Mutating a nanobody against RepC

The target was the replication initiation protein RepC from Erythrobacter donghaensis.

Target sequence: MTRKEAHLLFTSGREFIPATDDHQDWIIAACDIGKKLNINPRLMAKGFETLGIEQMLWGLHIVQWRVTEGMIDKNAGAYFNGMLRKAQTNELDLDRTIWGIRTEMGLRN

Starting nanobody, numbered sequentially along the chain: DVQLVESGGGLVQPGGSLRLSCAYSGSISSIYSFDWYRQAPGKERELVAGIRRIKDTGADSTNYADSVKGRFTISRDSAKNTVYLQMNSLKPEDTAVYYCNAESIKNYKPHYYWGQGTQVTVSS

Structure prediction before any mutation:
């Protein structure tokens, strides 16, 4: 997933797409999503440790997008924690999830 | 290391106002964001307001929880190394321990620093 691809895909979250490919900017962007979603800092730190910088950013963009689309009830933190549990058991496949989102957006043409 | 000390909490009637202060010191050059959190008894700690400097302009960017928008204002005085939370039109549901948090990035890792908290009680 590139910043250009994310810009086309995550239309409700464009403000959280980092301005550069510098990973310091990617960390800041991820933290900004976490604040908007009210994900506690302890869970955020666990996320960076589990996923690394790239999957953390795109994972949080997926959560932000699903919240905006009304697919998550009240607790973005619980959804994100579930994503981390899948990552810890090698069951997380963000590329497949992103492909599914692209398909959903195409069906809305 | 970064030290944060909150002050300004207390007991206030509904509709009243308080101003919280967070004095920060130590290795502050890598801090990019300050936030106020609160935790009511039996509830999870929640973000109330945040402030960070926009990299190239030096202007501050702020954000607020929906429950406090229009009533609370976060601000920063860099000359005094202090972040403020002005709380107006206080309600009983604002009762909580309020915590100052600072975020920094060192060696591509986020670090979080917390104060000890200050109690705010809004009671009729």
């Amino acid at each position: 997933m590139t910043r250009k691809e994310a810009h086309l895909l995550f239309t409700s979250g464009r403000e959280f797409i980092p301005a550069t490919d510098d990973h310091q900017d990617w960390i800041i962007a991820a933290c900004d999503i976490g604040k908007k979603l009210n994900i506690n800092p302890r869970l955020m730190a666990k996320g960076f440790e589990t996923l690394g910088i790239e999957q953390m950013l795109w994972g949080l963009h997926i959560v932000q997008w699903r919240v905006t689309e009304g697919m998550i009830d009240k607790n973005a933190g619980a959804y994100f924690n579930g994503m981390l549990r899948k990552a810890q058991t090698n069951e997380l496949d963000l590329d497949r999830t992103i492909w599914g989102i692209r398909t959903e957006m195409g069906l809305r043409n | 290391d970064v030290q944060l000390v909150e002050s300004g909490g207390g007991l206030v009637q509904p509709g009243g106002s308080l101003r919280l202060s967070c004095a920060y010191s130590g290795s502050i050059s890598s801090i990019y964001s300050f936030d106020w959190y609160r935790q009511a008894p039996g509830k999870e700690r929640e973000l109330v307001a945040g402030i960070r400097r926009i990299k190239d302009t030096g202007a501050d960017s702020t954000n607020y929880a929906d429950s406090v928008k229009g009533r609370f204002t976060i601000s920063r005085d860099s000359a005094k190394n202090t972040v403020y939370l002005q709380m107006n039109s206080l309600k009983p549901e604002d009762t909580a321990v309020y915590y100052c948090n600072a975020e920094s990035i060192k060696n591509y890792k986020p670090h979080y620093y917390w104060g000890q908290g200050t109690q705010v009680t809004v009671s009729s």

Nothing here was measured: the structures and the outcomes are all computed predictions.

Trial 1. Y32M changed the binder's CDR1 residue Tyr32, which lay against the target's Ile28. Our model suggested that recognition was essentially unaffected, so the starting design remained the template, the best design so far. Met32 still touched Ile28, and the binder's Arg52 now also met Ile28 and sat near the like-charged target Lys35. Methionine apparently supplied enough nonpolar surface to stand in for the ring.

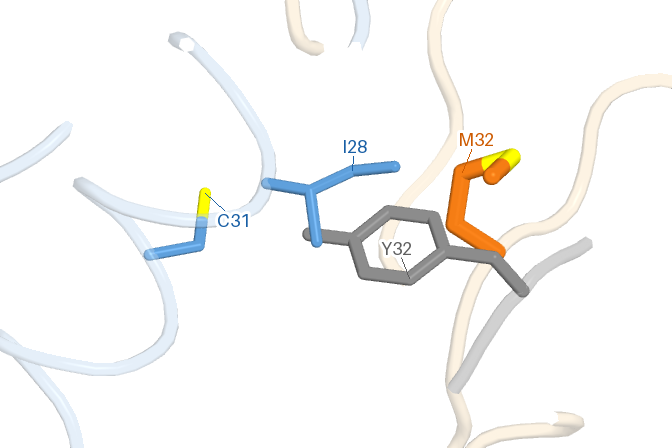
Y32M with target Ile28 and Cys31; in the close-ups, the old side chain is gray, the new one orange and target residues blue. Dashes in these pictures mark polar contacts in a single prediction; the text goes by what most predictions agree on, which may be fewer bonds.

Trial 2. E103R reversed the charge of Glu103 in CDR3, which formed a salt bridge with the target's Lys35. It made for a far worse predicted binder and was dropped. The nanobody could no longer be placed reliably on the target, probably because an attraction to Lys35 had become a repulsion.

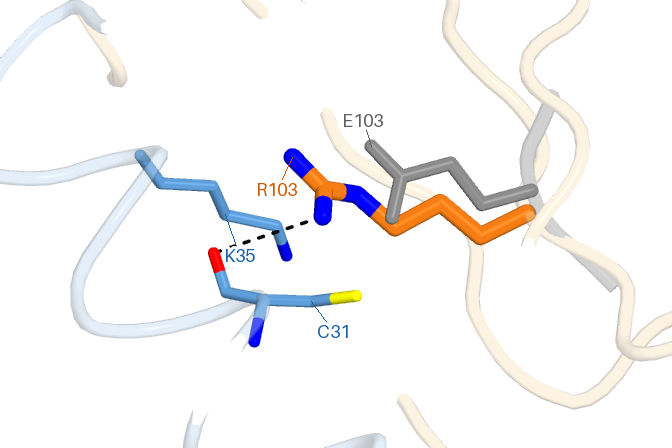
E103R with target Cys31 and Lys35.

Trial 3. K109I replaced Lys109 in CDR3, which only grazed the target's Ile27. Under this variant, interaction with the target was predicted to be disfavoured, and the template stood. No dependable binding arrangement emerged. So faint a contact does not explain the loss, though a beta-branched residue may have altered the loop's shape.

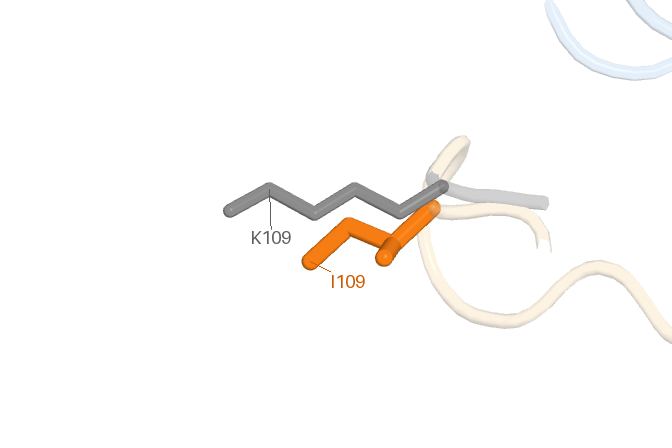
K109I overlaid on the template's pose, with no target residue near enough to draw.

Trial 4. Y108S removed the ring of CDR3 Tyr108, which rested on the target's His23 and Gln24. The computed affinity hardly moved, and the tyrosine was retained. Ser108 merely brushed the target's Ile27 and Ile53, so the ring's contacts seemed to contribute little.

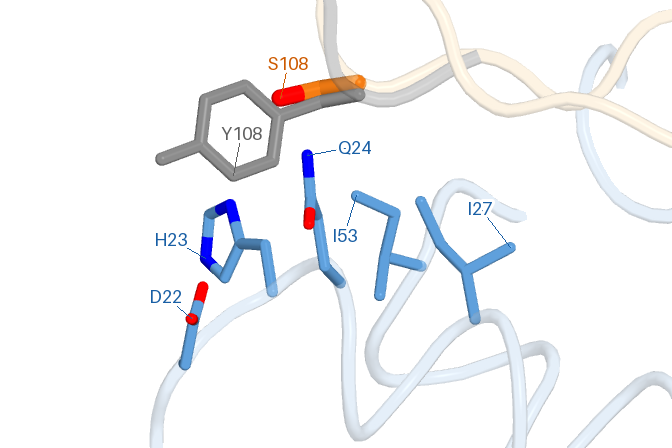
Y108S with target Asp22, His23, Gln24, Ile27 and Ile53.

Trial 5. R52L took the charge off Arg52 in CDR2, the salt-bridge partner of the target's Asp32. Our model suggested that this severely hindered recognition, and it was discarded. The complex became uncertain. Leucine cannot pair with a carboxylate, which pointed to this bridge as an anchor.

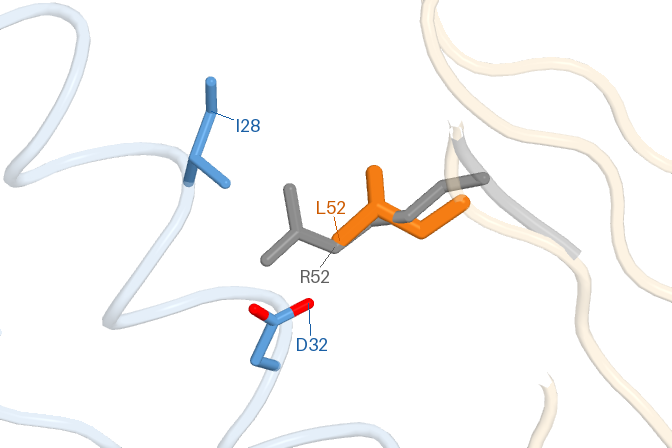
R52L overlaid on the template's pose, with target Ile28 and Asp32.

Trial 6. Y32W+S33L+E103D+I105A altered CDR1 and CDR3 together. The binder's Tyr32 had touched the target's Ile28, Ser33 and Glu103 had made a hydrogen bond and a salt bridge to Lys35, and Ile105 had nestled against Gln24, Ile27 and Ile28. The set made for a much worse predicted binder, with no trustworthy placement, and was rejected. Shrinking Ile105 or shortening the acid at 103 could have mattered, but no single mutation could be blamed.

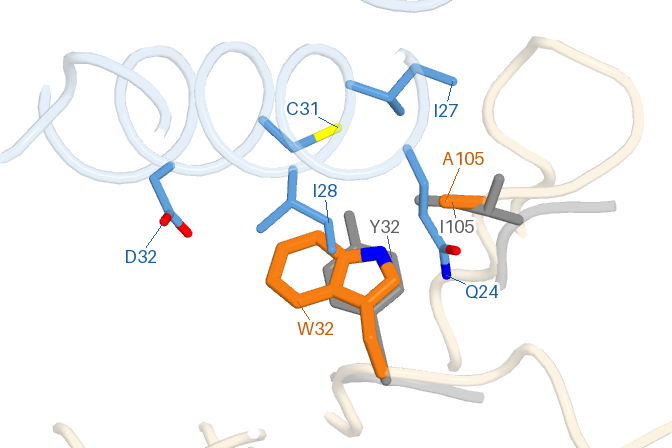
I105A and Y32W with target Gln24, Ile27, Ile28, Cys31 and Asp32.

Trial 7. K109V put valine in place of CDR3 Lys109, the residue in faint contact with the target's Ile27. Interaction was strongly disfavoured in the prediction, so lysine stayed. Again no clear pose was found. Both replacements were hydrophobic and beta-branched, so an effect on the loop was plausible, though the contacts gave no explanation.

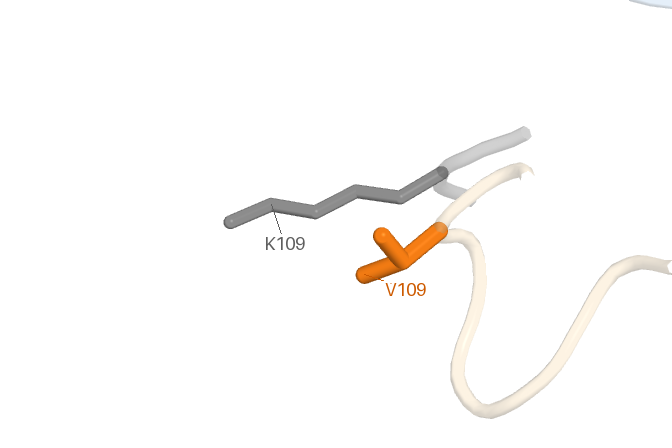
K109V overlaid on the template's pose, with no target residue in drawing range.

Trial 8. Y32W, this time alone, enlarged the CDR1 ring that lay on the target's Ile28. The predicted affinity moved upward, and this became the template. Trp32 kept Ile28 and also reached the target's Cys31. The broader indole probably covered more of this nonpolar helix surface than tyrosine or methionine could. Evidently it had not been enough by itself to cause the loss in trial 6.

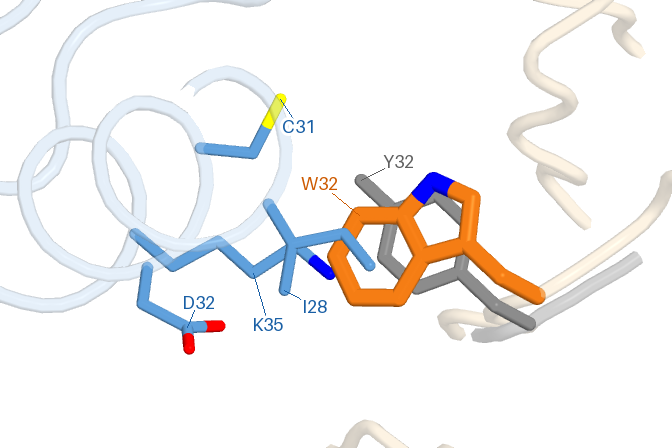
Y32W with target Ile28, Cys31, Asp32 and Lys35.

Trial 9. D56R reversed the charge of Asp56 in CDR2, which had no consistent contact with the target. Our model suggested that it hindered recognition, and it was not adopted. Arg56 found no lasting partner either, so the contacts left this result unexplained.

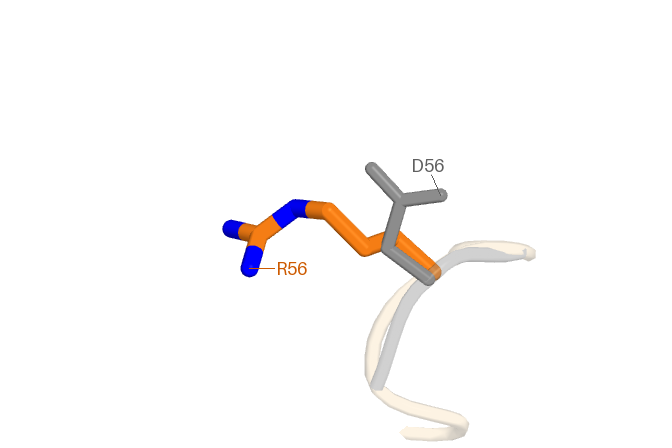
D56R, with no target residue close enough to show.

Trial 10. S33D+E103D+P110I+Y112F changed the binder's Ser33 and Glu103, both paired with the target's Lys35, along with two more CDR3 residues: Pro110, which sat on Ile27 and Phe48, and Tyr112, which sat on Pro41 and Ala45. The combination made for a far worse predicted binder and was set aside. Its position on the target was unresolved. Losing proline may have loosened CDR3, and E103D was shared with trial 6, but neither was tested alone.

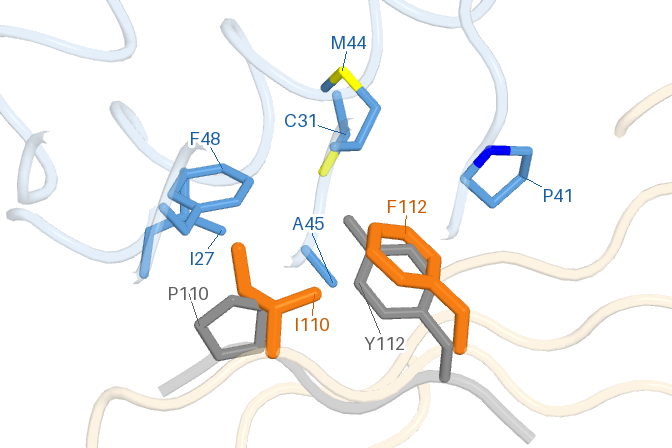
Y112F and P110I with target Ile27, Cys31, Pro41, Met44, Ala45 and Phe48.

Trial 11. S33M replaced CDR1 Ser33, which hydrogen-bonded to the target's Lys35. Under this variant, the modelled interaction was favoured, and it joined Y32W in the template. Met33 gave up the hydrogen bond and lay against Lys35 instead. Lysine has a long hydrocarbon stem, and covering it was probably worth more than an exposed hydrogen bond competing with water.

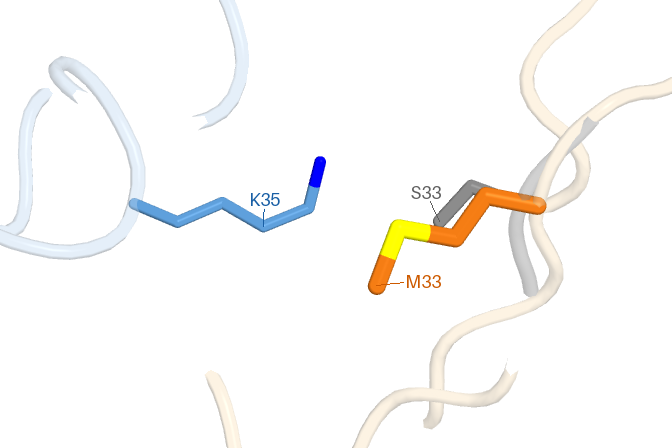
S33M with target Lys35.

Trial 12. E103L removed the CDR3 glutamate that bridged to the target's Lys35. The computed affinity stayed about level, so the template kept Glu103. Leu103 and the binder's Met33 now touched the target's Cys31, while Trp32 lost it. The binder's Asp35 settled against Lys35, and its Asn63 hydrogen-bonded to that lysine. These gains seemed to offset the bridge, suggesting that arginine's trouble in trial 2 came from its charge or length more than from the missing acid.

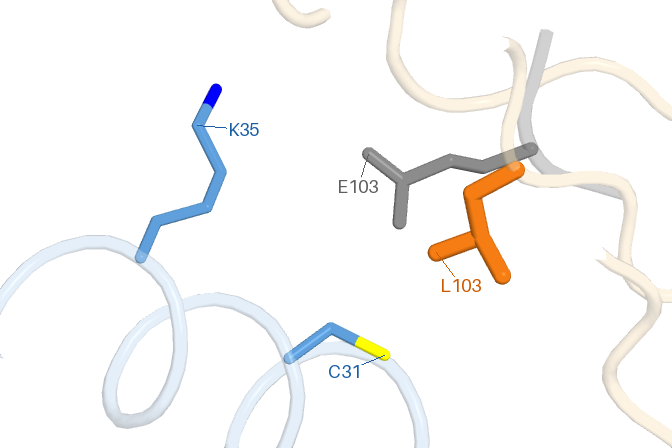
E103L with target Cys31 and Lys35.

Trial 13. W32K replaced the CDR1 tryptophan covering the target's Ile28 and Cys31. Our model suggested that this hindered recognition, and Trp32 was kept. Lys32 only skimmed the target's Gln24. The binder's Met33 picked up Ile28 and Cys31, and its Asp35 closed on the target's Lys35, but this did not compensate. A charged side chain probably suited the nonpolar patch less than tryptophan, tyrosine or methionine.

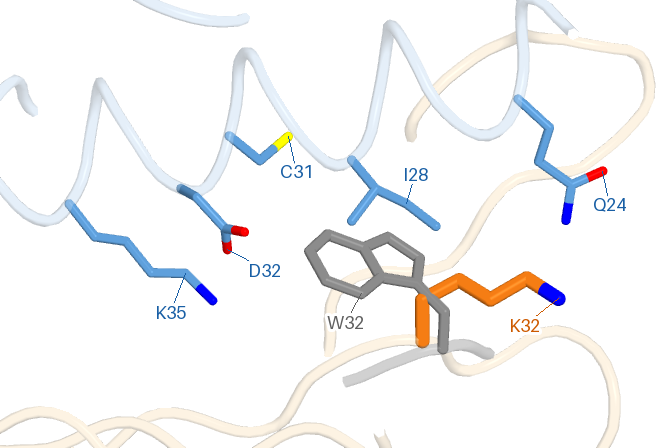
W32K with target Gln24, Ile28, Cys31, Asp32 and Lys35.

Trial 14. R52E put an acid in place of the CDR2 arginine paired with the target's Asp32. It made for a much worse predicted binder and went no further. No convincing complex formed, as one might expect with carboxylates facing each other. Together with R52L, this argued for a positive charge here.

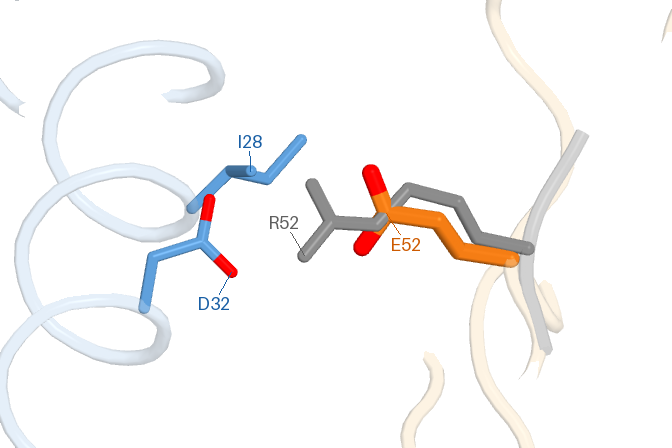
R52E overlaid on the template's pose, with target Ile28 and Asp32.

Trial 15. Y112S cut back CDR3 Tyr112, whose ring rested on the target's Pro41 and Ala45. Interaction was predicted to be heavily disfavoured, and the template was unchanged. The nanobody had no well-defined placement. Unlike the ring at 108, this one seemed essential, presumably filling a nonpolar space that serine left empty.

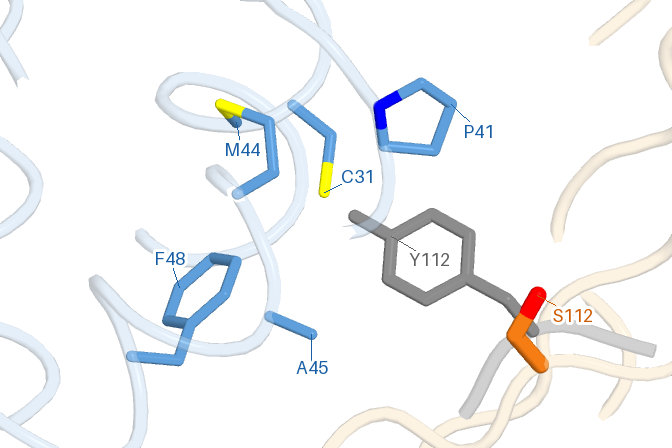
Y112S with target Cys31, Pro41, Met44, Ala45 and Phe48.

Trial 16. D35Y replaced the binder's Asp35 in CDR1, which in this template only lightly touched the target's Lys35. The predicted affinity moved sharply downward, so the aspartate stayed. No reliable pose remained. The light contact alone did not account for this, but Asp35 had bridged to Lys35 in the starting design, and tyrosine may have both removed a useful charge and crowded the site.

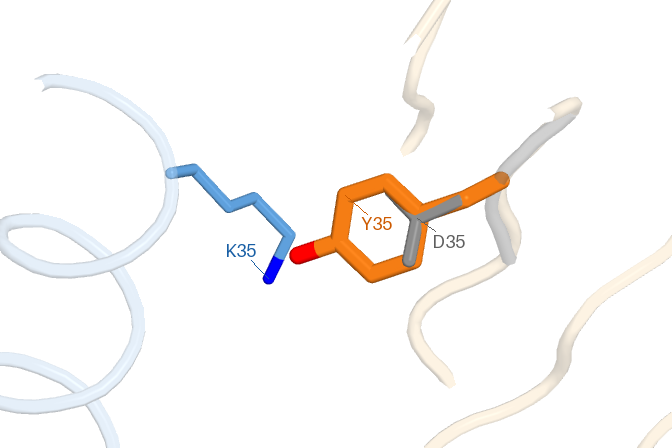
D35Y overlaid on the template's pose, with target Lys35.

Trial 17. Y112M exchanged the CDR3 ring on the target's Pro41 and Ala45 for a flexible nonpolar chain. Our model suggested that this greatly hindered recognition, and it was dropped. Met112 held Pro41 but not Ala45, and the binder's framework Trp114 also lost Pro41. Hydrophobicity alone seemed insufficient: a flat, rigid ring may be needed to fill the site and support its neighbour.

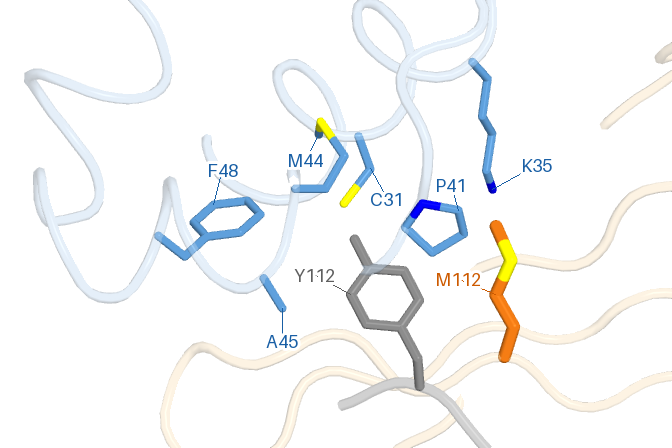
Y112M with target Cys31, Lys35, Pro41, Met44, Ala45 and Phe48.

Trial 18. R52K+D56R+E103L+Y112F changed CDR2 and CDR3. The binder's Arg52 and Glu103 had bridged to the target's Asp32 and Lys35, Asp56 had no regular partner, and Tyr112 lay on Pro41 and Ala45. Together they made for a better predicted binder, and all four entered the template. Lys52 preserved the Asp32 bridge, Arg56 still had no steady contact, Leu103 touched Cys31, and Phe112 reached Cys31 and Met44 as well as Pro41 and Ala45. The binder's Met33 gained Ile28 and Cys31, while Trp32 traded Cys31 for Gln24. A more continuous nonpolar surface around Cys31 was a plausible cause, but no one mutation earned the credit. Alone, on earlier templates, E103L had been neutral and D56R unfavourable.

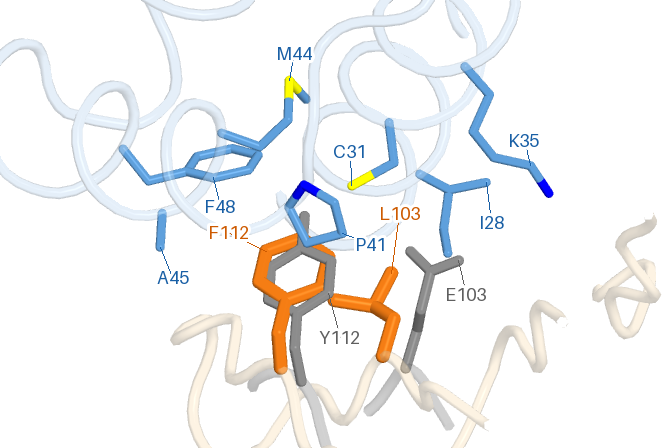
Y112F and E103L with target Ile28, Cys31, Lys35, Pro41, Met44, Ala45 and Phe48.

Trial 19. W32K+M33D+K52Y+Y108N touched all three CDRs. The binder's Trp32 had covered the target's Gln24 and Ile28, Met33 had covered Ile28, Cys31 and Lys35, Lys52 had bridged to Asp32, and Tyr108 had rested on His23 and Gln24. Under this variant, the modelled interaction was strongly disfavoured, and the template stood. The binding arrangement became indeterminate. Charging the nonpolar CDR1 pair and removing the positive charge at 52 were likely contributors, though their effects could not be separated.

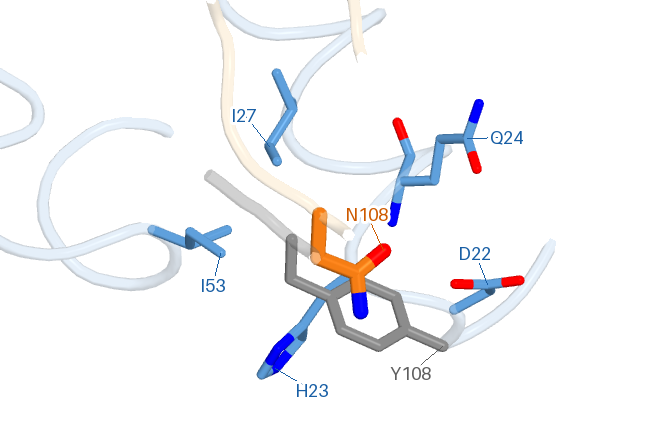
Y108N with target Asp22, His23, Gln24, Ile27 and Ile53.

The best design overall came from trial 18 and carried Y32W+S33M+R52K+D56R+E103L+Y112F. It was predicted to be far better than the start, with a confidently modelled interface.

Final sequence: DVQLVESGGGLVQPGGSLRLSCAYSGSISSIWMFDWYRQAPGKERELVAGIKRIKRTGADSTNYADSVKGRFTISRDSAKNTVYLQMNSLKPEDTAVYYCNALSIKNYKPHFYWGQGTQVTVSS

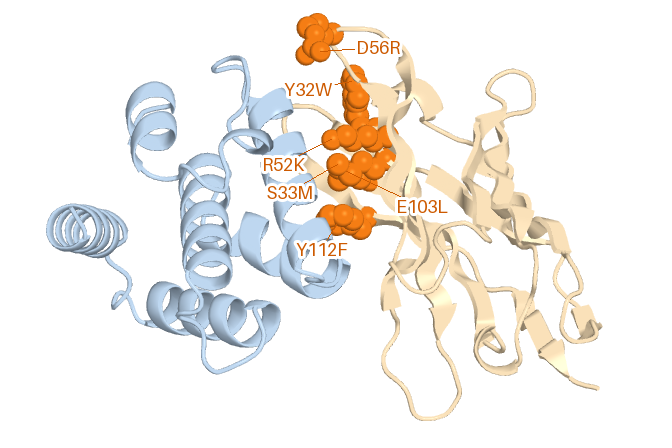
The whole final complex, with the target pale blue, the binder pale orange and side chains that differ from the start as orange spheres.

For this target, the predictions favoured broad nonpolar coverage of its helices. At binder position 32, tryptophan did best against the target's Ile28, and at 33, methionine improved on serine beside Lys35. Position 112 wanted an aromatic ring over the target's Pro41 and Ala45, with phenylalanine also reaching Cys31 and Met44 in the final design. Position 103 accepted either glutamate facing Lys35 or leucine against Cys31.

The predictions also favoured matched charges: arginine or lysine at binder position 52 for the target's Asp32, and the binder's Asp35 for the target's Lys35. The final model added salt bridges from the binder's Lys55 to the target's Asp22 and Asp25, though that lysine was never varied. The binder's Ile105 and Pro110 on the Ile27 patch, and its framework Tyr37, Leu47 and Trp114 around Pro41 and Lys35, completed the interface but were never tested individually. The ring at 108 appeared dispensable.

The changes to avoid, by these predictions, were lysine at binder position 32, tyrosine at 35, leucine or glutamate at 52, arginine at 103, and serine or methionine at 112. Beta-branched hydrophobic residues at 109 were disfavoured too, even though that position scarcely met the target.